The target is a peptidyl-prolyl cis-trans isomerase.

Target sequence: MTMTATLHTSKGDIKINLFPDQAPKTVANFAGLAEGTIEWTDPKTREKSSESLYAGTVFHRVIDGFMIQGGDPLGTGTGGPGFKFADEFHPELSFDRPYLLAMANSGPSTNGSQFFVTTAATTWLNFKHTIFGEVADQESRDVVDAIGTTKVGPGDRPAEPITINSVTITRD

Starting nanobody binder, numbered sequentially along the chain: QVQLQESGGGLVQAGGSLRLSCAASGSVSSKTFMGWYRQAPGKQREFVAISRSETPLYAGSVKGRFTISRDNAKNTVYLQMNSLEPEDTAVYYCNVWNFEKEYWGQGTQVTVSA

All structures here are computed, as is every judgment that a replacement strengthens, weakens or preserves binding; nothing is measured.

## Position 102 in CDR3

Does Glu102→Pro leave the nanobody binding better or worse than the incumbent, which for now is the starting design? Far worse, by prediction. The binder's Glu102 forms a salt bridge with the target's Lys25, and with proline the complex cannot be modelled reliably. Proline removes the charge and constrains the backbone, and either could be responsible.

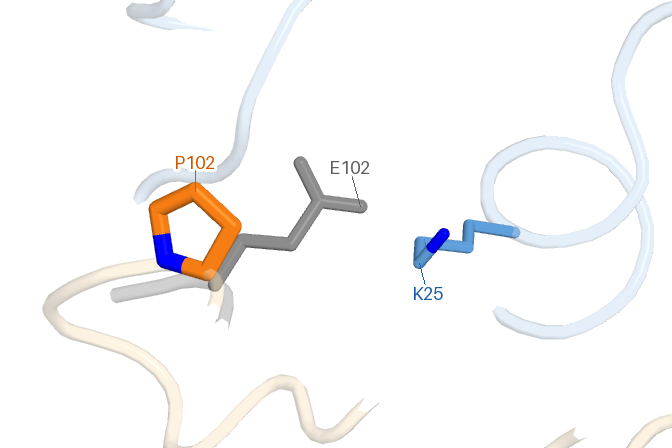
Glu102→Pro overlaid on the earlier pose beside target Lys25, with the old side chain gray, the new one orange and target residues blue. These views use one predicted model apiece and draw its polar contacts as dashes; the text goes by what most predictions agree on, which may be fewer bonds.

## Position 56 in CDR2

Does Pro56→Val strengthen binding? No, predicted binding gets weaker. The binder's Pro56 only grazes the target's Met1, yet the valine variant has no dependable pose. So slight a contact does not explain the loss; proline's rigidity may help shape the loop.

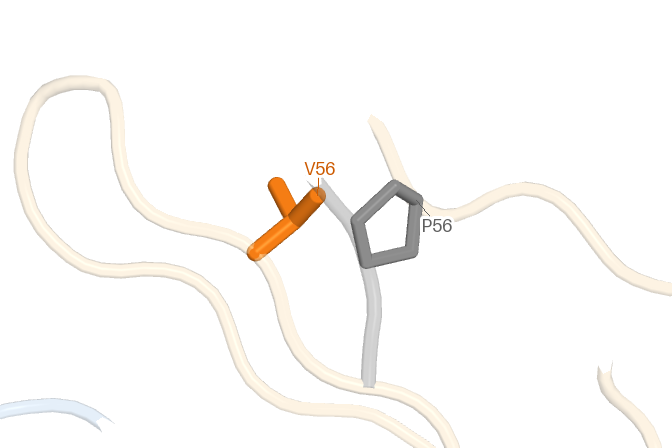
Pro56→Val, with no target residue near enough to draw.

## Position 52 in CDR2

With Arg52→Ile, would you expect a stronger or weaker binder? Much stronger, the prediction says, and this variant becomes the incumbent. Arginine hydrogen-bonds to the backbone of the target's Thr37 and rests against its Ile38. Isoleucine keeps the Ile38 contact, while the binder's Ser53 picks up a bond to the Thr37 backbone. A compact nonpolar residue plausibly suits this spot better than a long, charged one.

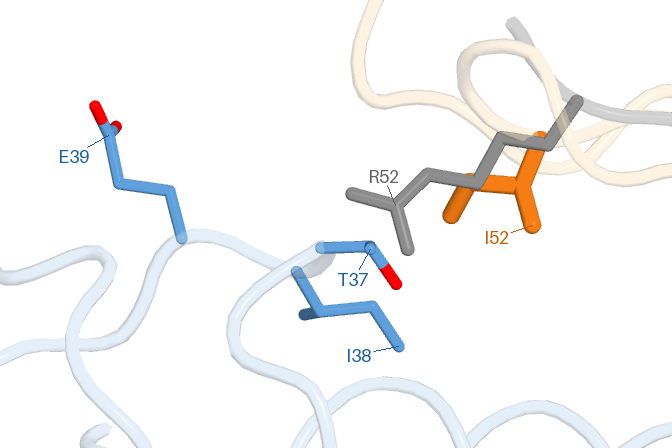
Arg52→Ile with target Thr37, Ile38 and Glu39.

## Position 100 in CDR3

How would you characterise the effect of Glu100→Gly? Predicted binding is severely impaired, so the incumbent stays. The glutamate has no consistent partner on the target, and glycine merely brushes the target's Lys84. The binder's Tyr37 gains packing against target Lys25, but binder Ser53 and Lys63 lose hydrogen bonds to the backbone of target Thr37 and Asp172, respectively. These distant changes suggest that the whole nanobody sits differently.

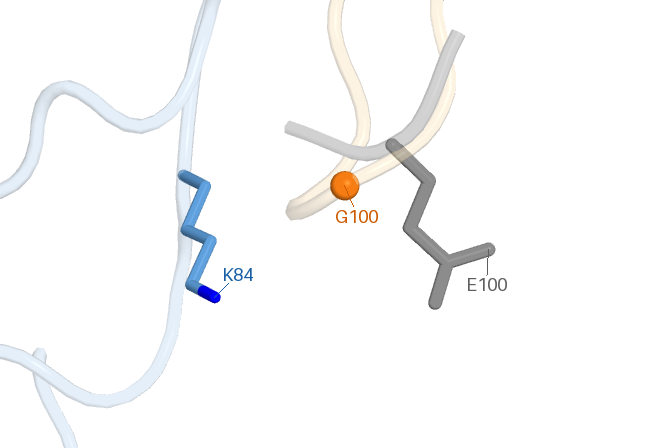
Glu100→Gly with target Lys84.

## Position 97 in CDR3

Does Trp97→Asp reduce affinity for the target? No, it raises predicted affinity and is carried forward. Tryptophan lies against the target's Lys25 and Phe85. Aspartate still touches Lys25, adds a salt bridge to it and hydrogen-bonds to the backbone of the target's Ala86. The binder's Phe33 moves from target Ala28 and Ile38 to Phe85, and binder Ser53 loses its bond to target Thr37. Matching the lysine's charge appears to be worth more than aromatic bulk.

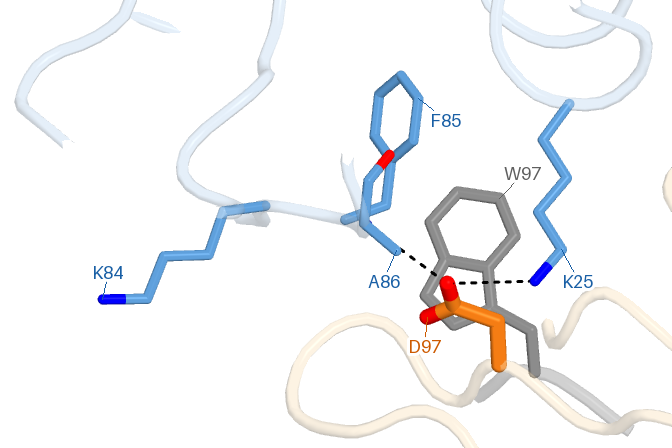
Trp97→Asp with target Lys25, Lys84, Phe85 and Ala86.

## Position 57 in CDR2

Which describes the Leu57→Phe variant: a stronger binder than the incumbent, or a weaker one? A weaker one, as computed, so leucine stays. Leucine sits against the target's Pro20 and Pro24, whereas phenylalanine reaches its Met1, Met3 and Ala28 instead. The binder's Phe99 also gains contact with target Phe85. In this setting, the new contacts apparently fail to make up for leaving the two prolines.

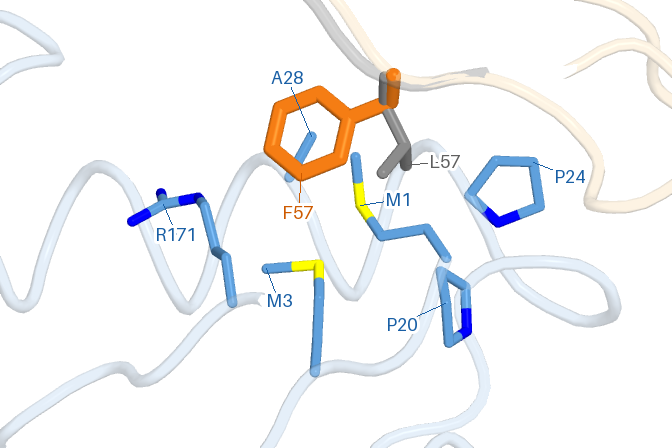
Leu57→Phe with target Met1, Met3, Pro20, Pro24 and Ala28.

## Position 100, alongside Asp97

Does Glu100→Gly now leave the nanobody binding better or worse than the incumbent? Better, by prediction, and the glycine is kept. Glutamate just grazes the target's Lys84, while glycine lightly touches Lys84, Phe85, Ala86 and Ser109. The binder's Lys31 gains a hydrogen bond to the backbone of target Glu39 and packing against target Phe83, and binder Phe33 meets target Asn29.

Only Trp97→Asp separates this variant from the earlier glycine one, so the effect at 100 depends on position 97. Perhaps a flexible glycine lets the loop settle closer once aspartate anchors it.

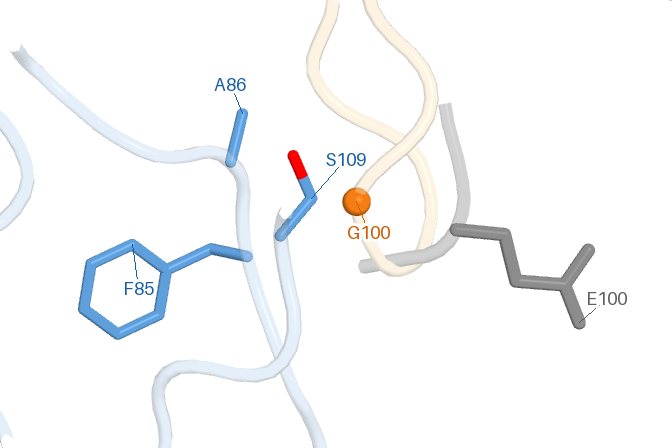
Glu100→Gly, with the previous binder overlaid on the new pose, near target Phe85, Ala86 and Ser109.

## Position 55 in CDR2

Does Thr55→Leu strengthen binding? No, predicted binding stays about the same, and the incumbent stands. Threonine's hydrogen bond to the target's Thr37 gives way to leucine packing against Thr37 and Ile38. Binder Phe33 loses contact with target Asn29, and binder Phe99 with target Lys84. The gains and losses seem to cancel.

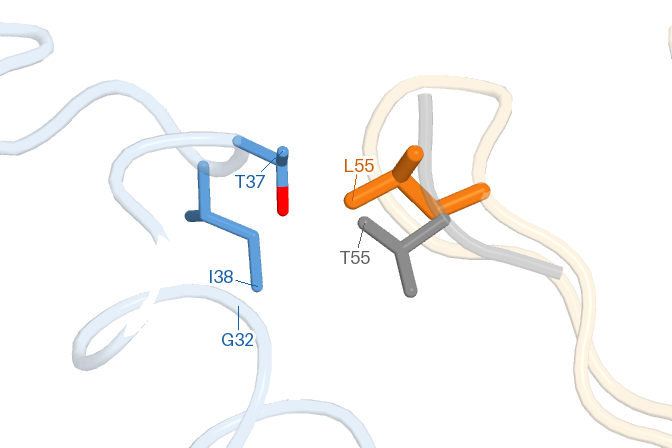
Thr55→Leu with target Gly32, Thr37 and Ile38.

## Threonine at position 57

With Leu57→Thr, would you expect a stronger or weaker binder? The prediction is weaker. In the incumbent, leucine now spans the target's Met1, Met3, Pro20, Pro24 and Ala28; threonine reaches only Ala28. The binder's Lys31 also loses its contacts with target Glu39 and Phe83. A short, polar side chain probably leaves too much of this hydrophobic patch uncovered.

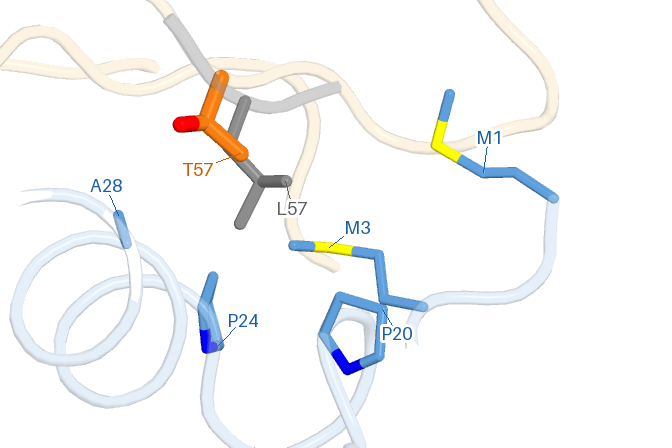
Leu57→Thr with target Met1, Met3, Pro20, Pro24 and Ala28.

## Asparagine at position 57

How would you characterise the effect of Leu57→Asn? Predicted binding is impaired. Of leucine's partners on the target, asparagine likewise retains only Ala28. Other contacts reshuffle: binder Lys31 switches its hydrogen bond from target Glu39 to Thr41, and binder Asp97 stops packing against target Lys25. Asparagine is close to leucine in size, so the patch seems to need nonpolar character as well as reach.

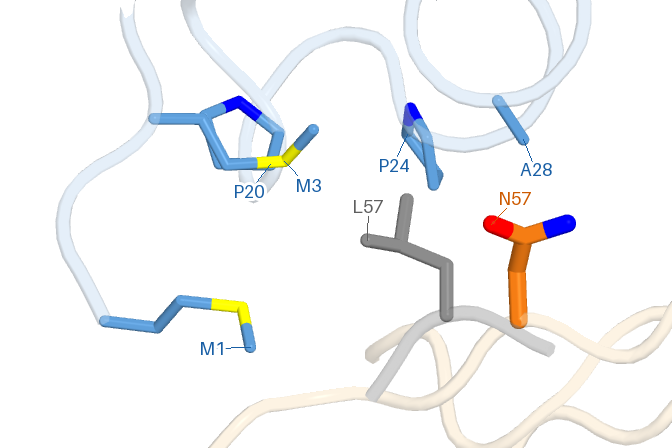
Leu57→Asn with target Met1, Met3, Pro20, Pro24 and Ala28.

## Arginine at position 55

Does Thr55→Arg reduce affinity? No, computed affinity is about level, and threonine stays. The hydrogen bond to the target's Thr37 disappears, and arginine lies against the target's Arg171, bringing like charges together. Binder Gly100 gains a main-chain hydrogen bond with target Lys84, while binder Lys31 leaves target Phe83. With threonine, leucine and arginine faring alike, position 55 looks tolerant.

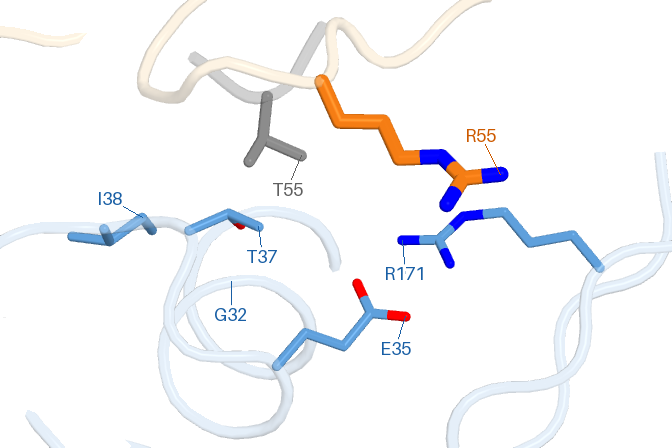
Thr55→Arg with target Glu35, Thr37, Ile38 and Arg171.

## Position 54 in CDR2

Is the Glu54→Val variant a stronger binder than the incumbent, or a weaker one? Neither; it is predicted to bind about equally and is not kept. Both side chains only skim the target's Thr37, which probably explains why the chemistry matters little. Again, binder Gly100 gains the bond to target Lys84 and binder Lys31 leaves target Phe83.

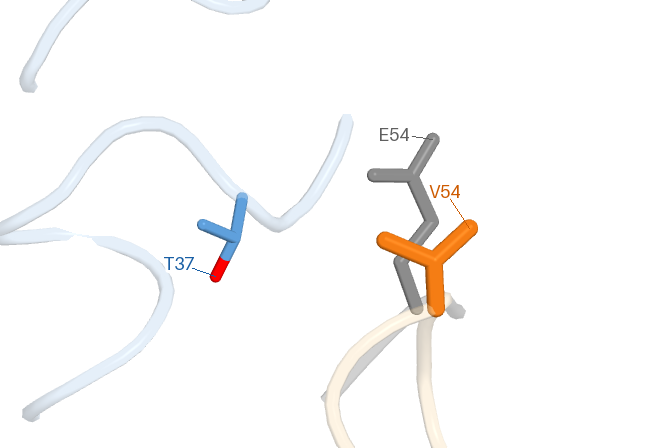
Glu54→Val with target Thr37.

## Alanine at position 52

Does Ile52→Ala leave the nanobody binding better or worse than the incumbent? Neither; modelled binding looks about equal, and isoleucine remains. Its packing against the target's Ile38 dwindles to faint alanine contacts with Ala28 and Ile38. Binder Gly100 gains the bond to target Lys84, while binder Lys31 and Phe99 lose packing. Since alanine serves, the earlier gain at 52 may owe more to removing arginine than to adding isoleucine.

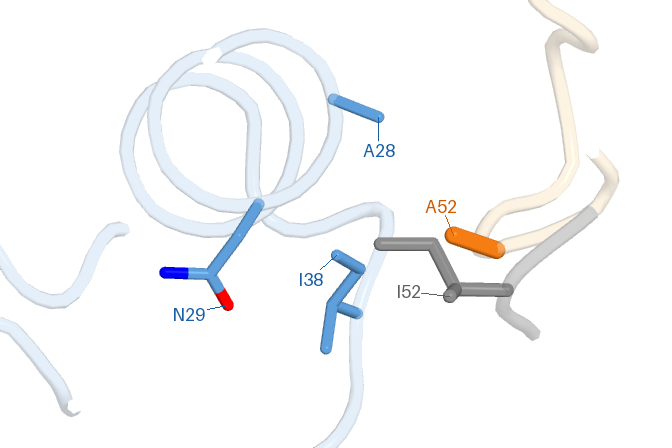
Ile52→Ala with target Ala28, Asn29 and Ile38.

## Position 57, alongside Gly100

Does Leu57→Phe strengthen binding now? Yes, predicted binding improves, and this variant becomes the incumbent. This time phenylalanine keeps all of leucine's target partners: Met1, Met3, Pro20, Pro24 and Ala28. Binder Phe33 gains contact with target Phe83, though binder Lys31 loses its bond to the backbone of target Glu39.

The earlier phenylalanine variant differs only in having glutamate at 100. Glycine there may allow a pose in which the larger ring covers the whole patch, prolines included.

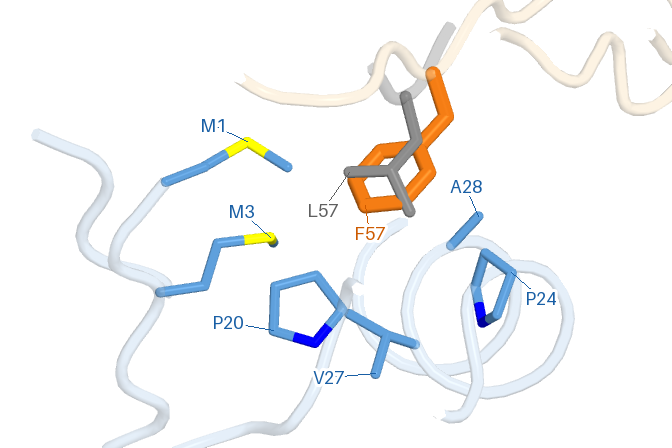
Leu57→Phe with target Met1, Met3, Pro20, Pro24, Val27 and Ala28.

## Lysine at position 97

With Asp97→Lys, would you expect a stronger or weaker binder? Far weaker, by prediction. Aspartate nestles against the target's Lys25, Phe85 and Ala86, with a salt bridge to the first and a hydrogen bond to the backbone of the last. Lysine can reproduce neither bond in the same way, and no trustworthy pose emerges. Repulsion from the target's Lys25 is a likely cause.

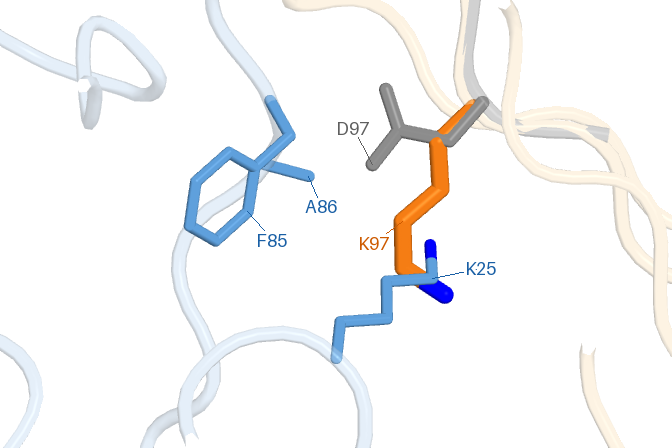
Asp97→Lys overlaid on the earlier pose, with target Lys25, Phe85 and Ala86.

## What this target wants

The best design overall carries Arg52→Ile/Leu57→Phe/Trp97→Asp/Glu100→Gly. It has a confidently modelled interface and is predicted to bind far better than the start.

Final sequence: QVQLQESGGGLVQAGGSLRLSCAASGSVSSKTFMGWYRQAPGKQREFVAISISETPFYAGSVKGRFTISRDNAKNTVYLQMNSLEPEDTAVYYCNVDNFGKEYWGQGTQVTVSA

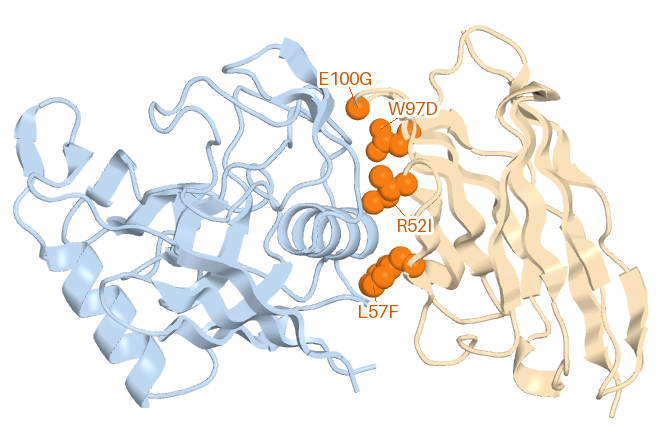
The final complex, target pale blue and binder pale orange, with side chains that differ from the start as orange spheres.

The predictions favor surrounding the target's Lys25 with acidic and polar partners: salt bridges from binder Asp97 and Glu102, and a hydrogen bond from Asn95. They also favor a large hydrophobic side chain at binder position 57, covering the target's Met1, Met3, Pro20, Pro24 and Ala28, and a small or medium nonpolar one at 52, beside the target's Ile38. The binder's Phe33, Phe47, Ile50 and Phe99 supply further packing, though none is varied here.

Context matters in these models: glycine at binder position 100, whose backbone ends up bonded to the target's Lys84, helps only once Asp97 is present, and Phe57 helps only once Gly100 is. Binder positions 54 and 55 tolerate the replacements tried. The predictions argue against lysine at 97, proline at 102, arginine at 52, valine in place of Pro56, and small polar residues at 57.